The target is a bacterial sulfur relay protein of the TusE/DsrC/DsvC family.

Target sequence: MSESRARQVDLQLDGDGFLKTMSSWTRSMAVEVAERNGIGPLTDDHWKVIAFVRSSYQTYRTGPPVVKIARHTGLSAAQICRLFPCGVVKGAYRLAGLPRPAGCA

Starting binder, a nanobody numbered sequentially along its chain: EVQLVESGGGLVQPGRSLTLSCAASGFSIEDAIMGWYRQAPGKQRELVAAILDDIIRYADSVKGRFTISRDNAKNSIYLQMNSLRPEDTALYYCAAILLRGVEFIKYWGQGTQVTVSS

In silico complex, binder last:
């Protein structure tokens, strides 16, 4: 059980922890990636941000900027930065299962 | 209660124009990702156009022919469809994606039929 689950998650992520196929995303994968990257336990505020980022990407095919996240989740930019201290790309986008952003090396 | 009511569908000849309307209630459209989707017989529902704040996206097949707009005072969105083709024949749905608790939930209208034929 644990070996199968761990191997399945590894096969679905690239070397930087981005999901290879967005449709394979689950909440359990987001929790696993958060733990691997020291983001800590995911609170309701984390989930609001993750949910908006997913919805926005599915509609527009680009990750939303922090100002749009703040407006539509009801969080301040400061709160979002505290939730994802590694930044929106390595934090919120990755946990939301977005593909690696263009122009990132 | 979230409600989306589409109107303006009908039968039109190819090359003509039609305007769809979607009146929203139970929420402010300023708080939602608003969009138009369509489903032709035997096909999956597909995005036609979406609007959030100042960001608009169109499906490639309708770019240059269709225009999404909104009127926040009337809590409504519109789809202006120009140069209609038989391939645009579909049931057109208004949709809203809204924050509910910790999730963004998609709500659908009942749909309005657009038929383009000679």

Every structure and outcome here is computed, and none comes from a measurement.

## Variant 1: F104→S

F104, in the binder's CDR3 loop, rests against A51 and F52 on a target helix. How would you characterise the impact of F104→S on the bound state?

The bound state is predicted to be stabilised, and this variant becomes the current lead. S104 forms hydrogen bonds with the target's S55 and the backbone of A51. A small side chain probably fits this close to the helix more easily than a phenyl ring does, though this mutation alone cannot separate size from hydrogen bonding.

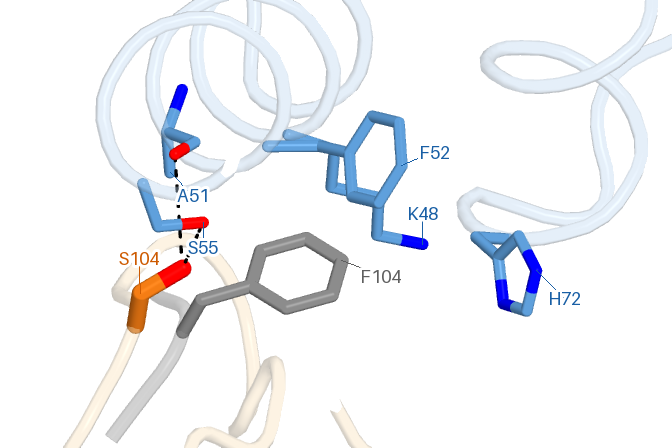
F104→S is shown with the old side chain in gray, the new one in orange, and target residues including A51, F52 and S55 in blue. The close-ups each come from a single predicted structure, whose polar contacts are dashed; the description keeps to bonds found in a majority of the models.

## Variant 2: D31→L

The binder's D31, in CDR1, only grazes the target's H72. Following D31→L, how does the binder compare with the current lead?

It is predicted to bind comparably, so the mutation is not kept. Leucine makes the same faint contact with H72. A hydrophobic side chain helps mainly when it can be buried, and this one seems to find little surface to cover.

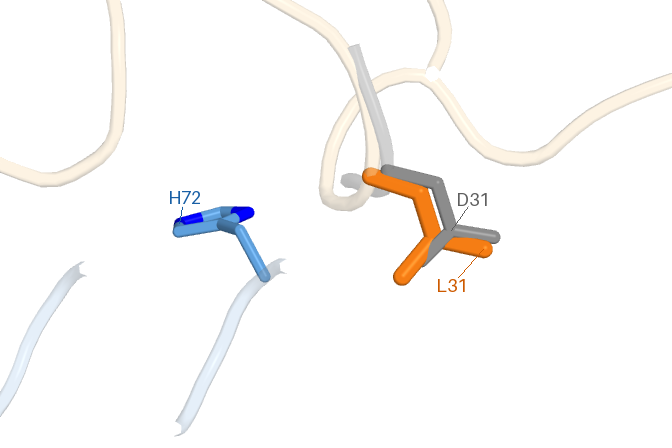
D31→L is shown beside the target's H72.

## Variant 3: E30→I

E30, also in CDR1, has only a marginal contact with the target's H72. Does E30→I favour or disfavour binding?

It is predicted to do neither, and E30 stays. Isoleucine brushes the target's R71 and H72 without settling against them. The position appears to lie at the rim of the interface, where trading a charge for a hydrophobic group matters little.

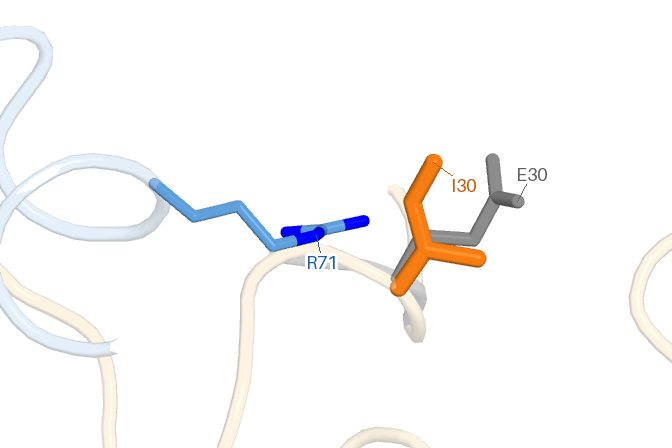
E30→I is shown with the target's R71.

## Variant 4: R57→W

R57, in CDR2, hydrogen-bonds to the backbone of the target's T59 and lies against Y60, close to the like charge of R61. What does R57→W do to affinity?

It lowers the predicted affinity, and the current lead stands. Tryptophan keeps the Y60 contact but loses the hydrogen bond. Any relief of charge repulsion brings no net gain, possibly because the broad, rigid ring is awkward to accommodate here.

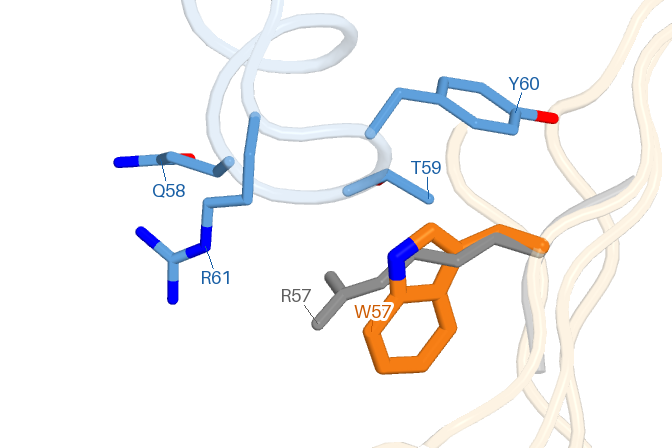
R57→W is shown alongside target residues Q58, T59, Y60 and R61.

## Variant 5: D53→Q

In CDR2, D53 forms salt bridges with the target's K68 and R71 and a hydrogen bond with H72. How does D53→Q affect the bound state?

The modelled bound state is destabilised, so D53 is retained. The variant has no reliably predicted pose from which to read new contacts. Glutamine is longer and uncharged, and the likely cost is the loss of an acid facing this positive patch.

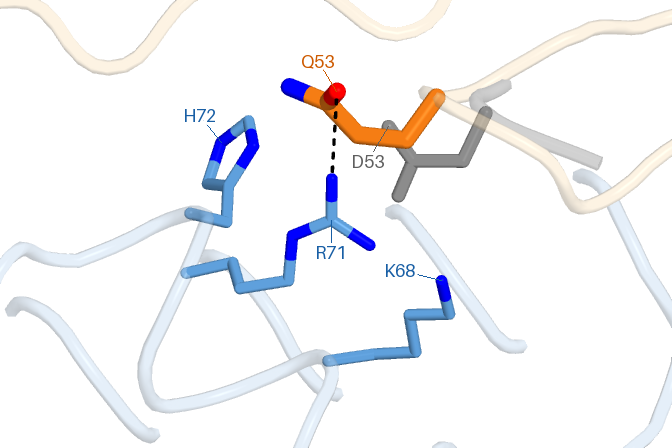
D53→Q is shown with target residues K68, R71 and H72.

## Variant 6: I97→P

I97, in CDR3, lies just within reach of the target's S55 and T59. After I97→P, how does binding compare with that of the current lead?

The variant is predicted to bind worse and is set aside. Proline sits against S55, and contacts shift elsewhere. The binder's D31 gains a salt bridge to target R71 and a backbone hydrogen bond with H72, while binder I33 trades target S55 for Y60. Binder L52 loses target F52, and binder D53 loses its hydrogen bond to H72. Proline's constrained backbone may reposition the loops at a net cost.

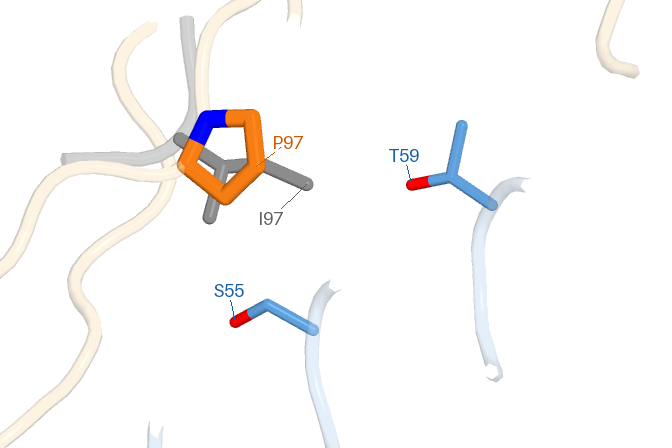
I97→P is shown near the target's S55 and T59.

## Variant 7: S104→V

The binder's S104 hydrogen-bonds to the target's S55 and to the backbone of A51. Is S104→V favourable or unfavourable for binding?

It is predicted to be strongly unfavourable, and serine stays. No dependable bound arrangement emerges. Valine lacks the hydroxyl and branches right next to the backbone, and that extra width plausibly crowds the target helix.

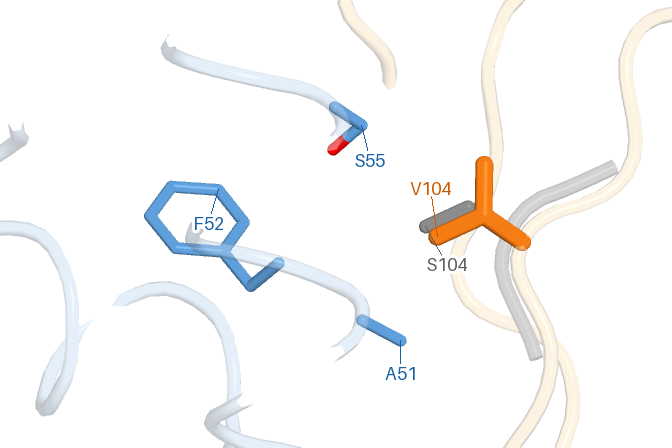
S104→V is shown with target residues A51, F52 and S55.

## Variant 8: S104→A

The binder's S104 still has its hydrogen bonds to target A51 and S55, and alanine removes just the hydroxyl that makes them. What does S104→A do to affinity?

It leaves the predicted affinity about unchanged, and the current lead keeps serine. Alanine nestles against A51, while the binder's L99 moves from target K48 to A51 and F52. The hydrogen bonds therefore seem dispensable. Taken with phenylalanine and valine, this suggests that small size matters most at position 104.

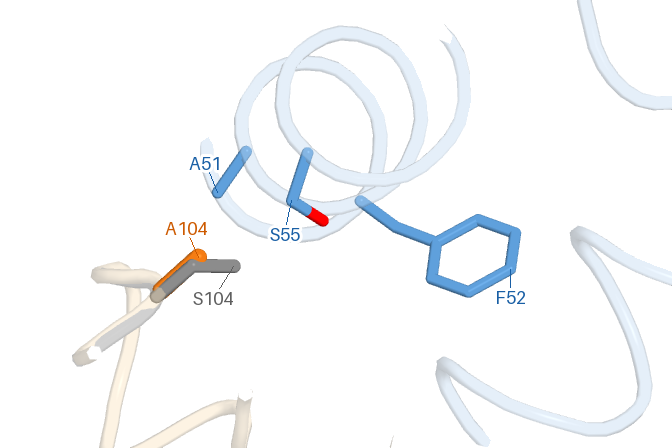
S104→A is shown beside the target's A51, F52 and S55.

## Variant 9: L52→D

The binder's L52, in CDR2, touches the target's F52, Y60 and H72 and makes a backbone hydrogen bond with Y60. What is the impact of L52→D on the bound state?

The computed bound state is stabilised, and D52 joins S104 in the current lead. Aspartate gives up target F52 but keeps the Y60 contacts, adding salt bridges to K68 and R71 and a hydrogen bond to H72. Nearby, binder I33 leaves target S55 for F52 and Y60, binder D53 loses its hydrogen bond to H72, and binder S104 now touches A51 without bonding to it.

Charge pairing is the likely source of the gain. A position among aromatic rings can still suit an acid when lysine and arginine are within reach.

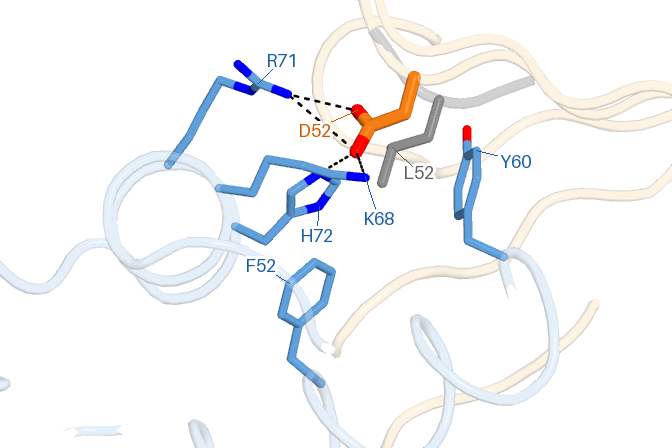
L52→D is shown among target residues F52, Y60, K68, R71 and H72.

## Variant 10: A32→S

A32, in CDR1, scarcely contacts the target's H72. With A32→S, how does the binder compare with the current lead?

It is predicted to bind far worse, so alanine remains. The variant cannot be placed on the target with confidence, and alanine's slight contact does not explain so large an effect. One possibility is that its methyl group supports the shape of the loop in a space unsuited to a hydroxyl.

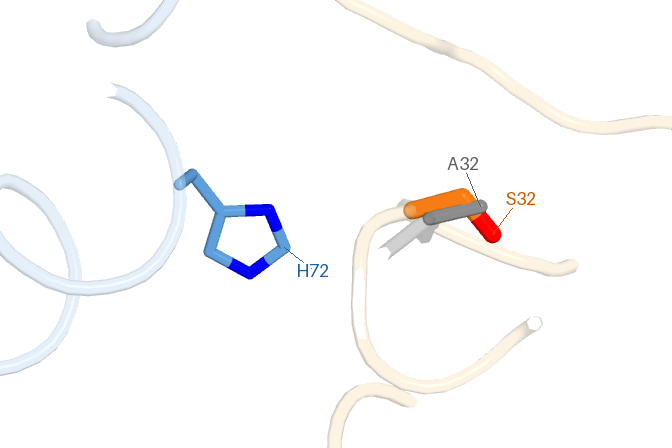
A32→S is shown with the target's H72.

## Variant 11: I55→W

I55, in CDR2, leans on the target's Y60 and shares a backbone hydrogen bond with it. Does I55→W favour or disfavour binding?

It is predicted to favour binding, and W55 is carried forward with D52 and S104. Tryptophan preserves both interactions with Y60 and also reaches the target's T62, P64, P65 and K68. Proline rings and the hydrocarbon stem of lysine are good partners for a flat aromatic face, so the gain probably comes from covering surface that isoleucine cannot reach.

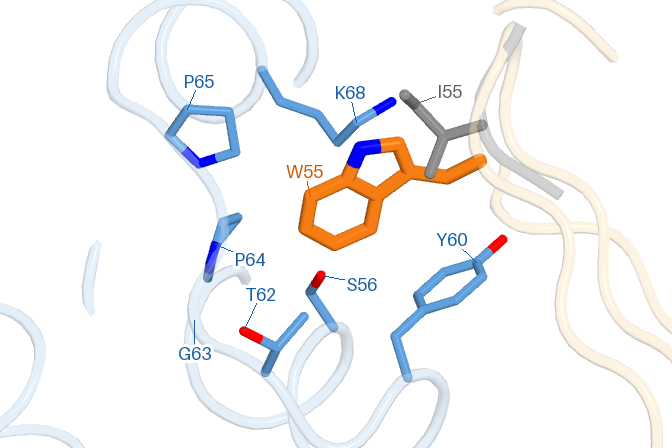
I55→W is shown with target residues including Y60, T62, P64, P65 and K68.

## Variant 12: A50→Q

The binder's A50, in CDR2, sits against the target's Y60. What happens to affinity with A50→Q?

The predicted affinity falls sharply, and the mutation is dropped. There is no trustworthy pose to inspect. Since a methyl group already reaches Y60, a long polar side chain may collide with this tyrosine, on which several other binder residues also rest.

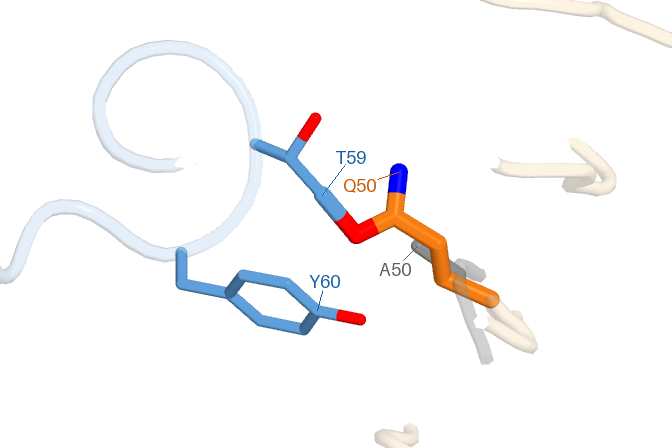
A50→Q is shown next to the target's T59 and Y60.

## Variant 13: S104→N

In the current lead, S104 touches the target's A51 and hydrogen-bonds to S55. How would you describe the effect of S104→N on the bound state?

The bound state is predicted to be destabilised, so serine is kept. Asparagine lies against both target residues and hydrogen-bonds to both, but the binder's I33 loses contact with target T59. The larger side chain may nudge the binder out of position, which fits the preference for small residues here. Added hydrogen bonds need not improve the interface as a whole.

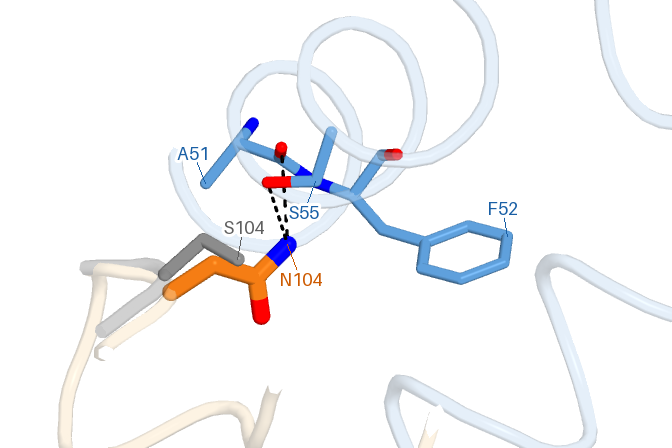
S104→N is shown alongside target residues A51, F52 and S55.

## Variant 14: D31→P

The binder's D31 now makes a backbone hydrogen bond with the target's H72. Following D31→P, how does the binder fare against the current lead?

It is expected to bind worse, and D31 stays. The hydrogen bond survives, so the contacts do not explain the decline. Given that leucine is tolerated in an earlier lead, proline's restriction of the CDR1 backbone is a likelier cause than the lost charge.

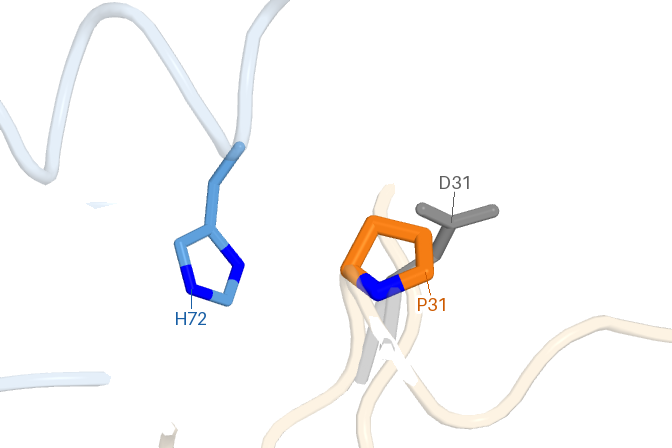
D31→P is shown near the target's H72.

## Variant 15: A32→L

The binder's A32 still makes only glancing contact with the target's H72. Does A32→L work for or against binding?

It is predicted to work strongly against binding and is not adopted. No convincing pose is found. Both polar serine and hydrophobic leucine fare badly here, which points to a lack of room, perhaps within the binder's own loop.

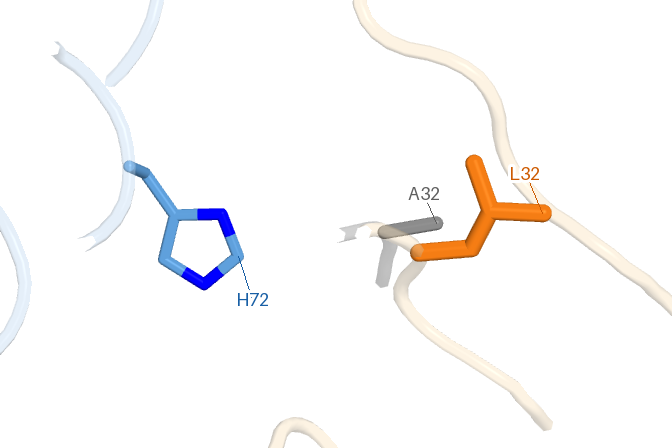
A32→L is shown beside the target's H72.

## Variant 16: L99→H

L99, in CDR3, lies against the target's K48 and T73. What does L99→H do to affinity?

It greatly lowers the predicted affinity, and leucine is retained. Histidine leaves both partners, instead touching the target's F52 and hydrogen-bonding to S55, while binder I33 loses target T59. The polar ring seems a poor substitute for leucine's nonpolar packing, even with a new hydrogen bond.

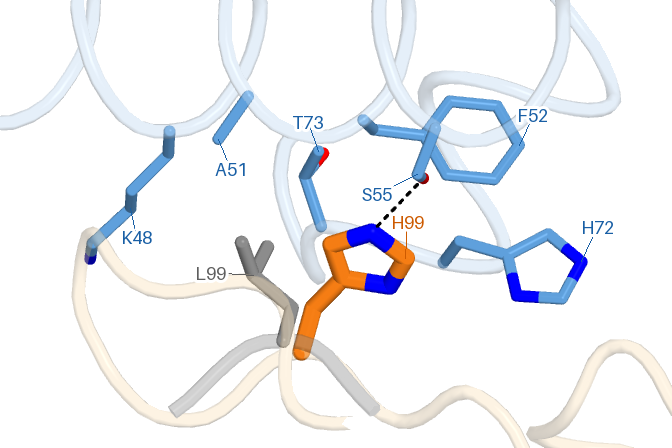
L99→H is shown with target residues including K48, F52, S55 and T73.

## Variant 17: R57→I

The binder's R57 hydrogen-bonds to the backbone of target T59 and contacts both Y60 and the positively charged R61. How does R57→I affect the bound state?

The predicted stability of the bound state is essentially unaltered, so R57 stays. Isoleucine keeps only the Y60 contact, while binder I33 loses target T59 and binder A50 loses Y60. Removing the repulsion with R61 may offset these losses. Tryptophan also lacks the charge and the hydrogen bond, so its poorer result in an earlier lead more likely reflects bulk or shape.

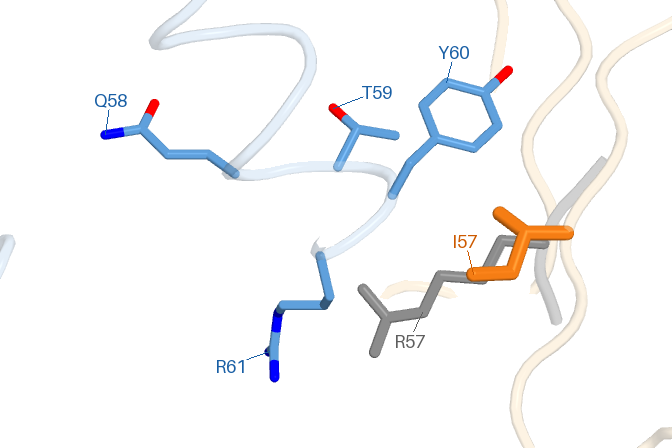
R57→I is shown with the target's Q58, T59, Y60 and R61.

## Variant 18: D31→R

The binder's D31 meets the target through its backbone hydrogen bond with H72. After the charge reversal D31→R, how does the binder compare with the current lead?

It is predicted to bind comparably, and the current lead is unchanged. Arginine keeps that bond. Elsewhere, binder I51 gains a backbone hydrogen bond with target Y60, and binder S104 swaps its packing against A51 for a hydrogen bond. With acidic, hydrophobic and basic residues all tolerated, position 31 appears to act mainly through its backbone.

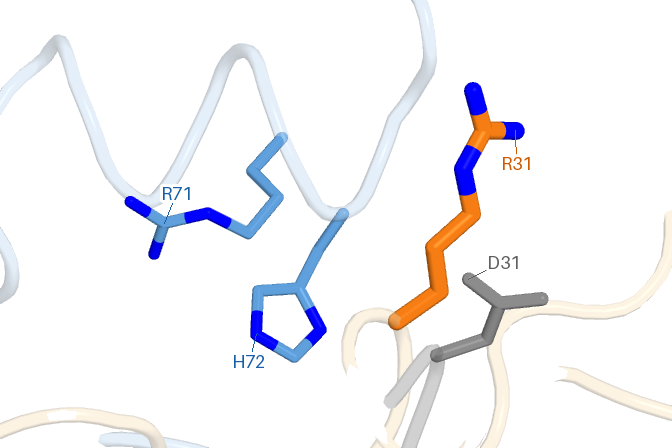
D31→R is shown near the target's R71 and H72.

## What the target wants from a binder

The best design overall carries L52→D, I55→W and F104→S. It is predicted to bind far better than the starting nanobody, with moderate confidence in the modelled interface.

Final sequence: EVQLVESGGGLVQPGRSLTLSCAASGFSIEDAIMGWYRQAPGKQRELVAAIDDDWIRYADSVKGRFTISRDNAKNSIYLQMNSLRPEDTALYYCAAILLRGVESIKYWGQGTQVTVSS

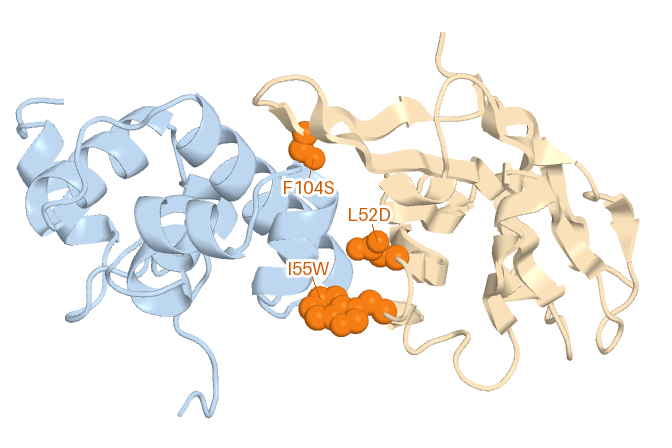
The whole final complex is shown with the target in pale blue, the binder in pale orange, and side chains that differ from the start as orange spheres.

The predictions favour acidic CDR2 residues facing the target's K68, R71 and H72. In the final binder, D52 engages all three and D54 pairs with K68. Aspartate is also preferred to glutamine at binder position 53, although that comparison predates D52.

Around the target's Y60, they favour a large aromatic at binder position 55, reaching towards target P64 and P65, and a small residue at position 50. The binder's I33 also packs here, though it is never varied. Position 57 accepts arginine or isoleucine more readily than tryptophan.

In CDR3, they favour serine or alanine at 104 and nonpolar leucine over histidine at 99. The binder's V102, also never varied, covers the target's D44, W47 and K48.

In CDR1, positions 30 and 31 tolerate very different side chains without gain, whereas position 32 is best left as alanine despite its slight contact. The predictions argue against enlarging binder residues 32, 50 or 104, and against proline at 31 or 97.